# Mutating a nanobody against a Halomonas ilicicola DUF2383 protein

A binder at this site had to accommodate two kinds of chemistry: a helical surface mixing aliphatic, aromatic and polar side chains, and an adjoining loop bearing both positive and negative charge. Covering nonpolar surface is generally favorable, whereas burying a polar group without a partner is costly. The target was the DUF2383 domain-containing protein of Halomonas ilicicola, and the sequence used may represent one domain of it. The binder was a 126-residue nanobody (VHH). All structures and outcomes here were predicted by computation, and none was measured.

Target sequence: MDNPVKDKNYDMISSLYHLAQGSEMSKQYARDAEKEGDNDAVQLFNELQRNYSEFGDKIARLLKERL

Starting nanobody: QVQLVESGGGSVQAGGSLRLSCAASGNVDSVVIYGWFRQAPGKEREGVAALFPKIDVTYYADSVKGRFTVSLDNAKNTVYLQMNSLKPEDTALYYCAASLEFPPDSFLRTDSYAYWGQGTQVTVSA

Co-folded model of the target and the binder:
């Protein structure tokens, strides 16, 4: 990315947004896998959803100190 | 497609307050970011405030931080800009904007927004 000047906290806000997006999408992907009976994929996407939420919470906490 | 209609502009003396409204309609559930912009005569349009509906984050230009507050009423799909401690320098045509895509590097650049309202005039007298 050729960006000589970014908004303050752009990286953290962008990360928060994309982690929240990933969490939401992982919920849907687990539902899709359940419809197909793919138990291993269900487990994977549930784990992914939890990790996205966990990292999102960490960034949100840091942002409260900086916004 | 997102449609945006601003209202609430007017004239006020320095130190006063105004609240602008931006009614959003259409594909509002897909909006990633709303922005408020302003354009004073002879100046470029500049970003004032931004709001990310899905993560409840707000972002402000330094010139208005502490004086302006952006908020969203999800039930009415209406974005507000509460402007306090107004100065003559805040005189401008104020625009509401929206994007369905996450901005690539700035939340306050016009290039980051695809949908725009017609604007509402704010005039602050000394």
């Amino acid at each position: 990315m050729d960006n000589p000047v970014k908004d303050k906290n752009y990286d953290m806000i962008s990360s928060l947004y994309h982690l929240a997006q990933g969490s939401e999408m992982s919920k849907q992907y687990a539902r899709d896998a359940e419809k197909e009976g793919d138990n291993d994929a269900v487990q994977l996407f549930n784990e992914l959803q939890r990790n996205y939420s966990e990292f999102g919470d960490k960034i949100a906490r840091l942002l409260k100190e900086r916004l | 497609q997102v449609q945006l209609v601003e209202s609430g502009g007017g004239s006020v003396q320095a130190g006063g307050s105004l609240r602008l409204s931006c009614a959003a309609s259409g594909n509002v559930d897909s909006v990633v970011i709303y922005g408020w912009f302003r354009q004073a005569p002879g100046k470029e349009r500049e970003g004032v405030a931004a709001l990310f509906p899905k993560i409840d984050v707000t972002y402000y230009a330094d010139s208005v931080k502490g004086r302006f507050t952006v908020s969203l009423d999800n039930a009415k799909n209406t974005v507000y800009l509460q402007m306090n401690s107004l100065k003559p320098e805040d005189t401008a045509l104020y625009y509401c904007a929206a994007s369905l895509e996450f901005p690539p590097d700035s939340f306050l650049r016009t290039d980051s927004y695809a949908y725009w309202g017609q604007g509402t005039q704010v005039t602050v007298s000394a």

Residues are numbered sequentially along each chain, not by an antibody convention. In the starting model, Val32 in the nanobody's CDR1 loop lay against target Tyr17, CDR2 met target Asp7, Ile13, Leu16 and Tyr17, and CDR3 extended from target Asp7 to His18. A script chose the mutations, and each trial was built on and compared with the incumbent, the best design up to that point.

Trial 1. Lys54→Leu in CDR2 was combined with Pro104→Lys in CDR3. Lys54 had made no stable contact with the target, while the backbone of Pro104 hydrogen-bonded to target Tyr10. The double mutant was superior by the score and became the incumbent. Leu54 lay against target Tyr17, Ala20 and Gln21, and Lys104 kept the backbone bond. Binder Tyr59 also gained contact with target Ile13, and binder Asp105 with target Lys6. Leucine's coverage of additional helix surface was a plausible cause, although neither mutation was tested alone.

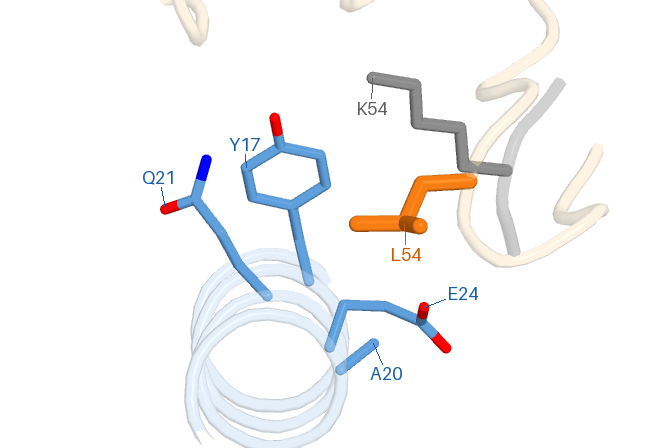
Lys54→Leu near target Tyr17, Ala20, Gln21 and Glu24, with the old side chain in gray, the new one in orange and target residues in blue. Dashes in these pictures mark polar contacts in a single prediction; a bond that most other predictions lack is treated as absent in the text.

Trial 2. Asp105→Gly removed a side chain from CDR3. The aspartate had rested against target Lys6 and shared a backbone-to-backbone hydrogen bond with target Asp7. By the score the variant was about level with the incumbent, which was retained. Gly105 lost the Lys6 contact but preserved the bond to Asp7, and its backbone took over the bond to target Tyr10 from binder Lys104. This position appeared to contribute mainly through its main chain.

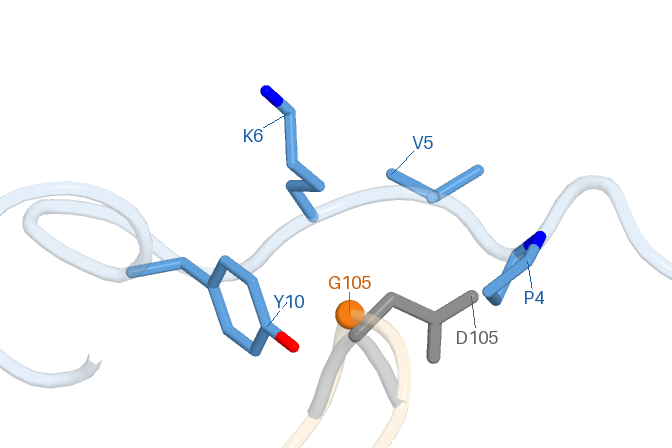
Asp105→Gly beside target Pro4, Val5, Lys6 and Tyr10.

Trial 3. Phe52→Tyr in CDR2 was paired with Lys104→Asn in CDR3. Phe52 had packed against target Ile13, and the Lys104 backbone had bonded to target Tyr10. The pair proved far inferior by the score and was discarded. The prediction gave no reliable placement of the nanobody on the target, so new contacts could not be assigned, and this trial alone could not separate the two mutations.

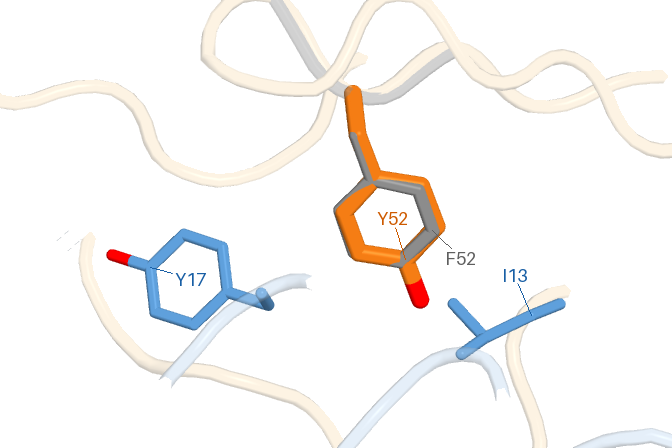
Phe52→Tyr, shown with target Ile13 and Tyr17.

Trial 4. Val57→Leu lengthened a CDR2 side chain that had only grazed target Ile13, Leu16 and Leu67. The result was superior by the score, and Leu57 was carried forward. It packed against Ile13 and Leu67, while binder Tyr59 gained a hydrogen bond to target Asp7. One extra carbon probably let the side chain reach a nonpolar patch that valine had left loosely covered, without bringing a polar group into it.

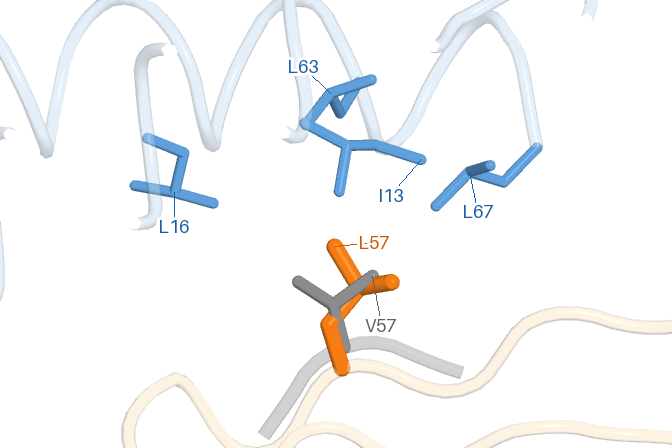
Val57→Leu among target Ile13, Leu16, Leu63 and Leu67.

Trial 5. Phe52→Tyr was made alone, adding a hydroxyl to the ring that lay against target Ile13. This design was far inferior by the score, and the incumbent stood. Tyr52 still contacted Ile13, and binder Tyr59 gained contact with target Leu67, so the contacts did not explain the decline. The hydroxyl may have been crowded or left without a partner in nonpolar surroundings. This mutation could also have been enough to account for trial 3.

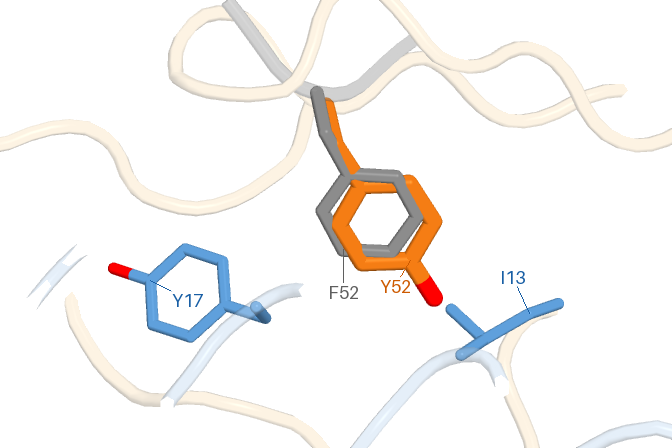
Phe52→Tyr next to target Ile13 and Tyr17.

Trial 6. Ser106→Phe replaced a small polar CDR3 residue that had hydrogen-bonded to target Asp7. The mutant, superior by the score, became the new incumbent. Phe106 lay along target Val5, Lys6 and Asp7, and binder Tyr59 lost its hydrogen bond to Asp7 while gaining contact with target Leu67. Even a charged loop offers nonpolar surface, here the valine and the carbon stems of lysine and aspartate. Covering it with a ring apparently outweighed the loss of two hydrogen bonds.

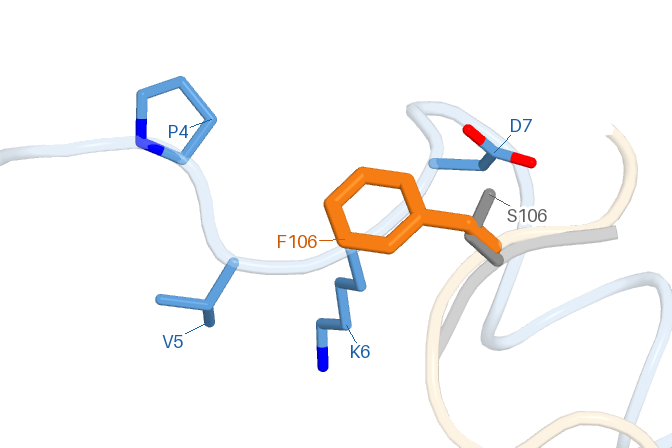
Ser106→Phe alongside target Pro4, Val5, Lys6 and Asp7.

Trial 7. Ile55→Lys and Leu57→Met were introduced together in CDR2. Ile55 had contacted target Leu16 and Tyr17, and Leu57 had contacted target Ile13 and Leu67. The score placed this variant as far inferior, and neither mutation was kept. Lys55 shifted to target Ala20, Met57 moved onto Leu16 and Tyr17, and binder Phe102 lost contact with Ile13. Placing a charge by the nonpolar patch and replacing a branched side chain with a flexible one could each have disturbed the fit, and their effects were not separated.

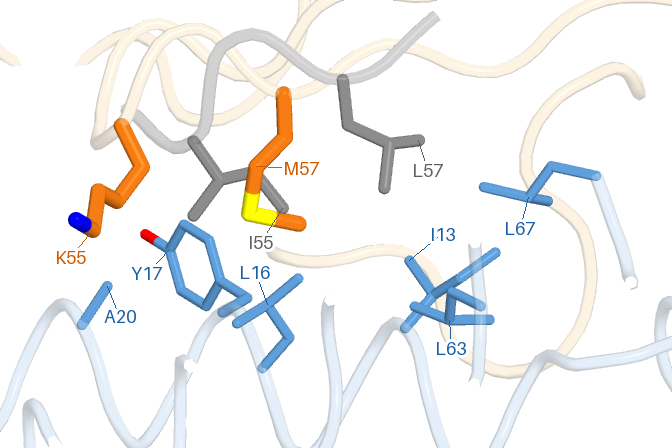
Leu57→Met and Ile55→Lys, with target Ile13, Leu16, Tyr17, Ala20, Leu63 and Leu67.

Trial 8. Phe52→Tyr was made in the incumbent that now carried Phe106, where Phe52 still packed against target Ile13. The variant was far inferior by the score and was rejected. Tyr52 made only marginal contact with Ile13. Binder Phe107 lost its backbone hydrogen bond to target Asp7, although binder Tyr59 regained a bond to that residue. Together with trial 5, this suggested that the space beside Ile13 suited an unsubstituted ring and tolerated the hydroxyl poorly.

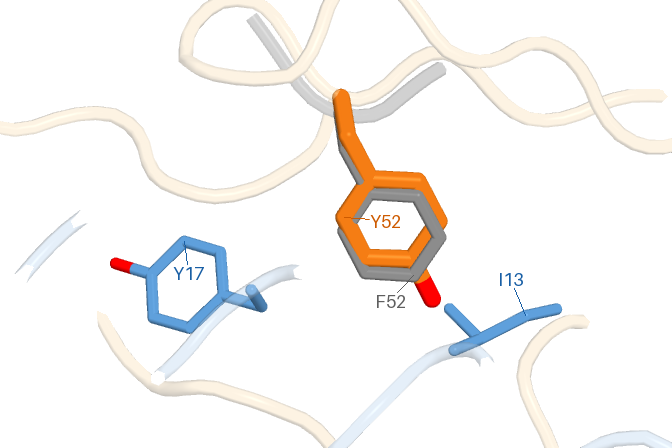
Phe52→Tyr in the vicinity of target Ile13 and Tyr17.

Trial 9. Asp105→Gly was made next to the newly acquired Phe106. As before, Asp105 had touched target Lys6 and bonded through its backbone to target Asp7. The score was essentially unchanged, so Asp105 stayed. Glycine maintained the Asp7 bond, binder Tyr59 gained a hydrogen bond to Asp7, and binder Lys104 lost its bond to target Tyr10. Any attraction between the aspartate and Lys6 seemed to add little, as is common for charge pairs exposed to water.

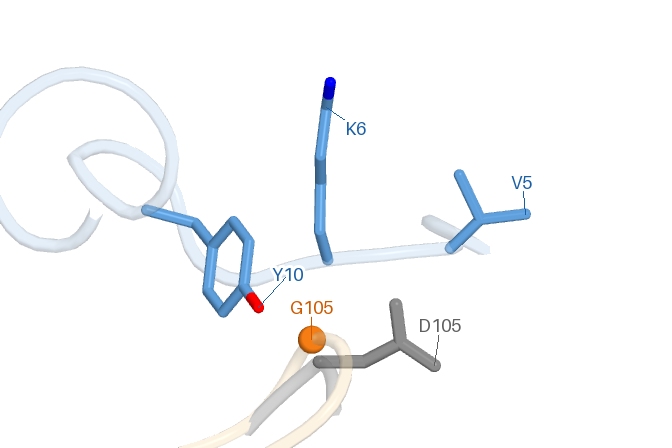
Asp105→Gly near target Val5, Lys6 and Tyr10.

Trial 10. Phe102→Ser exchanged a CDR3 ring for a short polar side chain. Phe102 had spanned target Tyr10, Ile13, Ser14, Tyr17 and His18. The mutant was inferior by the score and was not adopted. Ser102 reached only Tyr17. Binder Phe52 gained contact with Tyr17, binder Tyr59 lost target Leu67, and the backbone bond to Tyr10 passed from binder Lys104 to Asp105. Serine was presumably too small to cover the two helical turns on which the ring had rested.

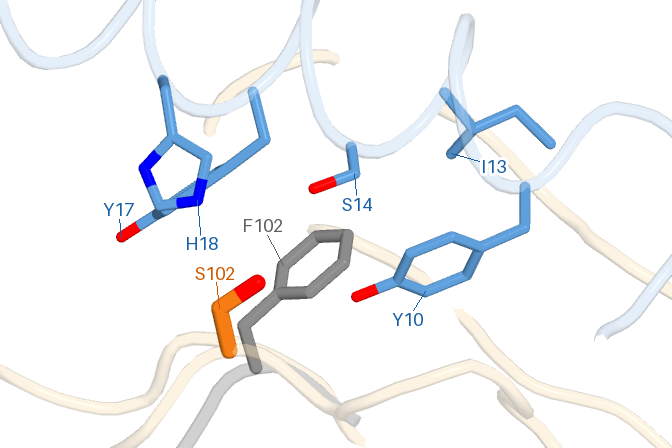
Phe102→Ser facing target Tyr10, Ile13, Ser14, Tyr17 and His18.

Trial 11. Thr58→Ile altered a CDR2 residue that had just brushed target Leu67. The two designs were comparable by the score, and the incumbent remained. Ile58 made no persistent target contact, while binder Tyr59 lost Leu67 and binder Phe102 lost target Ile13. Added hydrophobicity probably brought no benefit because this side chain lay outside the packed interface.

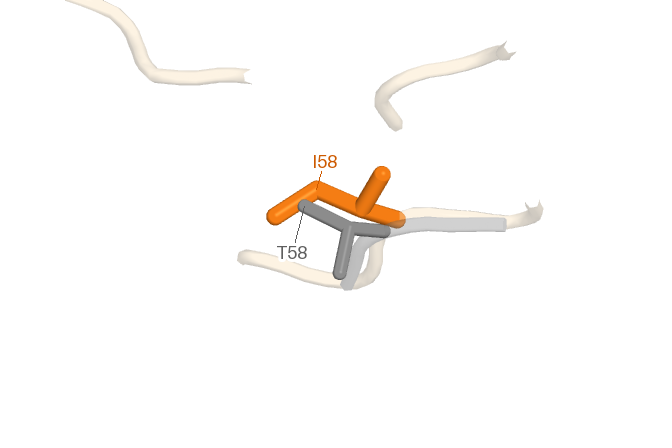
Thr58→Ile, with no target residue near enough to be drawn.

Trial 12. Ile55→Ser shortened the CDR2 side chain that had lain against target Leu16 and Tyr17. By the score it was far inferior, and Ile55 was retained. Ser55 kept the Leu16 contact but lost Tyr17, and a new contact between binder Leu57 and target Leu63 did not compensate. Position 55 appeared to need nonpolar bulk bridging Leu16 and Tyr17, an inference also consistent with the lysine variant in trial 7.

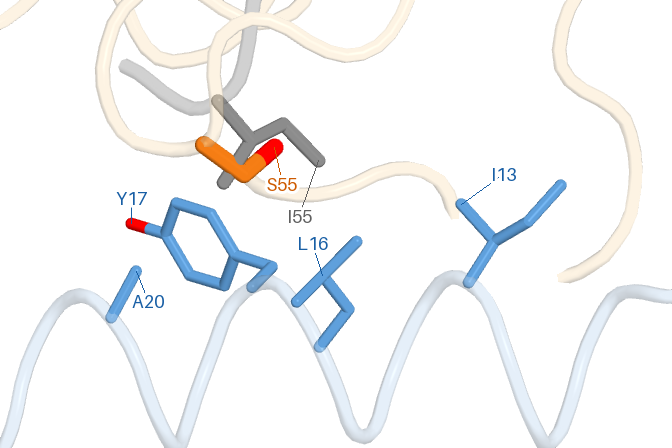
Ile55→Ser opposite target Ile13, Leu16, Tyr17 and Ala20.

Trial 13. Phe107→Gln placed an amide in CDR3 where the ring had packed against target Asp7, Tyr10 and Ile13 and the backbone had bonded to Asp7. The outcome was far inferior by the score, leaving the incumbent in place. Gln107 had no lasting target contact, and binder Phe106 moved onto Tyr10 and Ile13. In CDR2, Phe52 lost target Ile13, Leu57 lost target Leu67, and Tyr59 lost target Asp7. Such widespread changes suggested that Phe107 helped set the position of the whole nanobody.

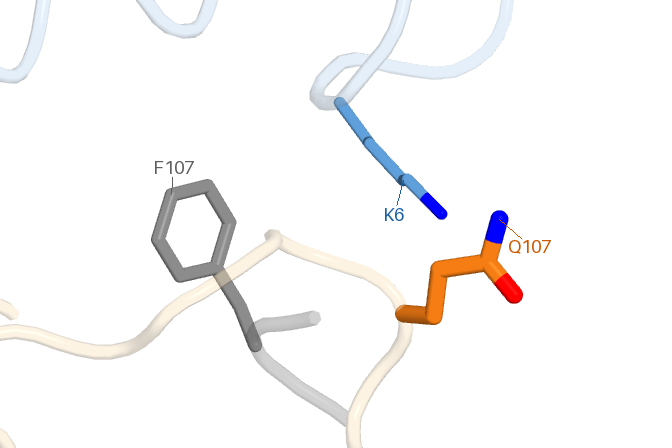
Phe107→Gln near target Lys6, with the old binder superimposed on the new pose.

Trial 14. Ser99→Gly accompanied Asp105→Gly, both in CDR3. Ser99 had no consistent target contact, whereas Asp105 had touched target Lys6 and bonded to the backbone of target Asp7. The score showed no appreciable difference, and neither glycine was carried forward. Gly99 also made no regular contact. Gly105 kept the Asp7 bond and replaced binder Lys104 in bonding to target Tyr10, while binder Tyr59 lost target Leu67. Both side chains appeared dispensable in this setting.

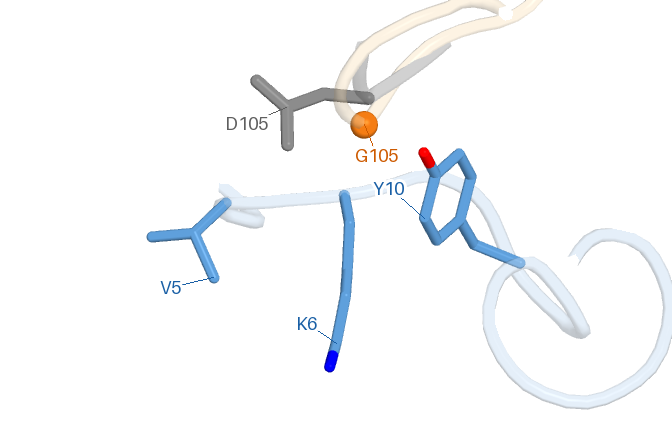
Asp105→Gly, drawn with target Val5, Lys6 and Tyr10.

Trial 15. Phe107→Tyr and Leu108→Trp enlarged adjacent CDR3 residues. Phe107 had contacted target Asp7, Tyr10 and Ile13, with a backbone bond to Asp7, and Leu108 had only skimmed Asp7. This combination was far inferior by the score and was dropped. Tyr107 retained only packing against Asp7, Trp108 found no stable contact, and binder Phe106 lost target Val5 and Lys6. Either the hydroxyl or the bulky indole might have displaced the loop, so the loss could not be assigned to tyrosine alone.

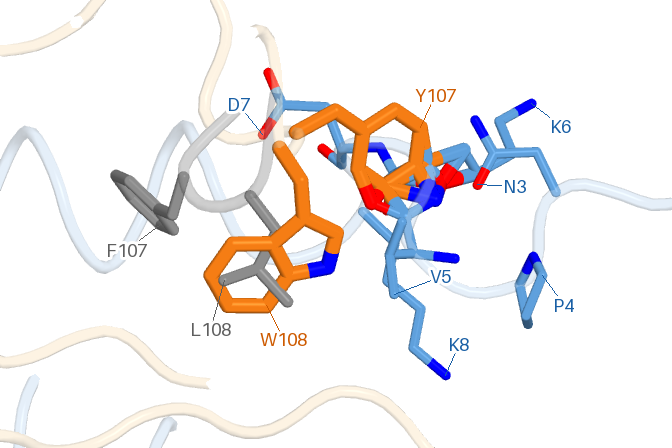
Phe107→Tyr and Leu108→Trp by target Asn3 through Lys8, with the old binder superimposed on the new pose.

Trial 16. Phe107→Ser removed the ring that had lain against target Asp7, Tyr10 and Ile13. The design was far inferior by the score, and Phe107 stayed. Ser107 kept neither the packing nor the backbone bond to Asp7. Binder Phe106 lost target Val5 and Lys6, and binder Tyr59 lost Ile13 while gaining a hydrogen bond to Asp7. As with glutamine, a polar replacement seemed unable to seat this part of CDR3 on the target.

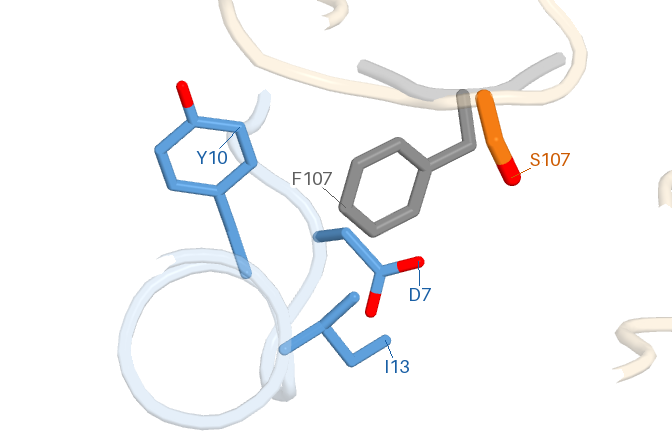
Phe107→Ser across from target Asp7, Tyr10 and Ile13.

Trial 17. Lys104→Trp changed a CDR3 residue whose contact had been a backbone hydrogen bond to target Tyr10. The variant was roughly equal to the incumbent by the score and did not replace it. Trp104 touched Tyr10 only lightly, and binder Tyr59 lost target Leu67 while gaining a hydrogen bond to target Asp7. The indole evidently found little surface to cover. This tolerance hinted, without proving, that Leu54 had mattered more than Lys104 in trial 1.

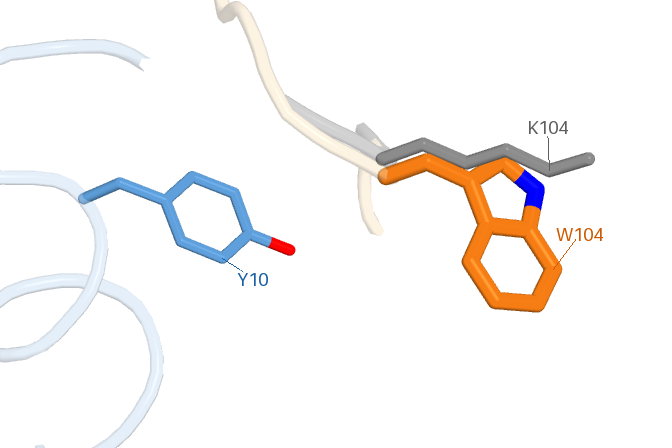
Lys104→Trp beside target Tyr10.

The best design overall was the one produced in trial 6, carrying Lys54→Leu, Val57→Leu, Pro104→Lys and Ser106→Phe. It was far superior to the starting nanobody by the score, and its interface was predicted with confidence.

Final nanobody: QVQLVESGGGSVQAGGSLRLSCAASGNVDSVVIYGWFRQAPGKEREGVAALFPLIDLTYYADSVKGRFTVSLDNAKNTVYLQMNSLKPEDTALYYCAASLEFPKDFFLRTDSYAYWGQGTQVTVSA

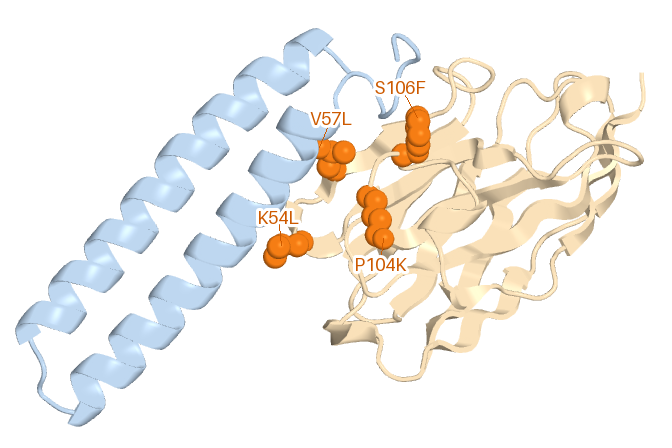
The complete final complex, with the target in pale blue, the binder in pale orange and the side chains that differ from the start as orange spheres.

The predictions favored close nonpolar coverage of the target helix from Tyr10 to Gln21, centered on Ile13 and Tyr17. Binder Phe52, Ile55 and Phe107 were the most sensitive positions tested: plain phenyl rings were preferred against Ile13, and a branched aliphatic side chain against Leu16 and Tyr17. Binder Phe102 contributed broad aromatic coverage of the helix. The improved designs extended this core with leucine at 57 toward target Leu67, phenylalanine at 106 along target Val5 to Asp7, and, less certainly, leucine at 54 near target Ala20 and Gln21.

Hydrogen bonds from the CDR3 backbone to target Asp7 and Tyr10 complemented the packing, and the side chains at binder 99, 104 and 105 appeared to matter little. The predictions disfavored a ring hydroxyl at 52 and polar replacements at 55, 102 and 107. They showed no advantage for larger hydrophobic residues at 58 or 104, where the new side chains made little or no contact with the target.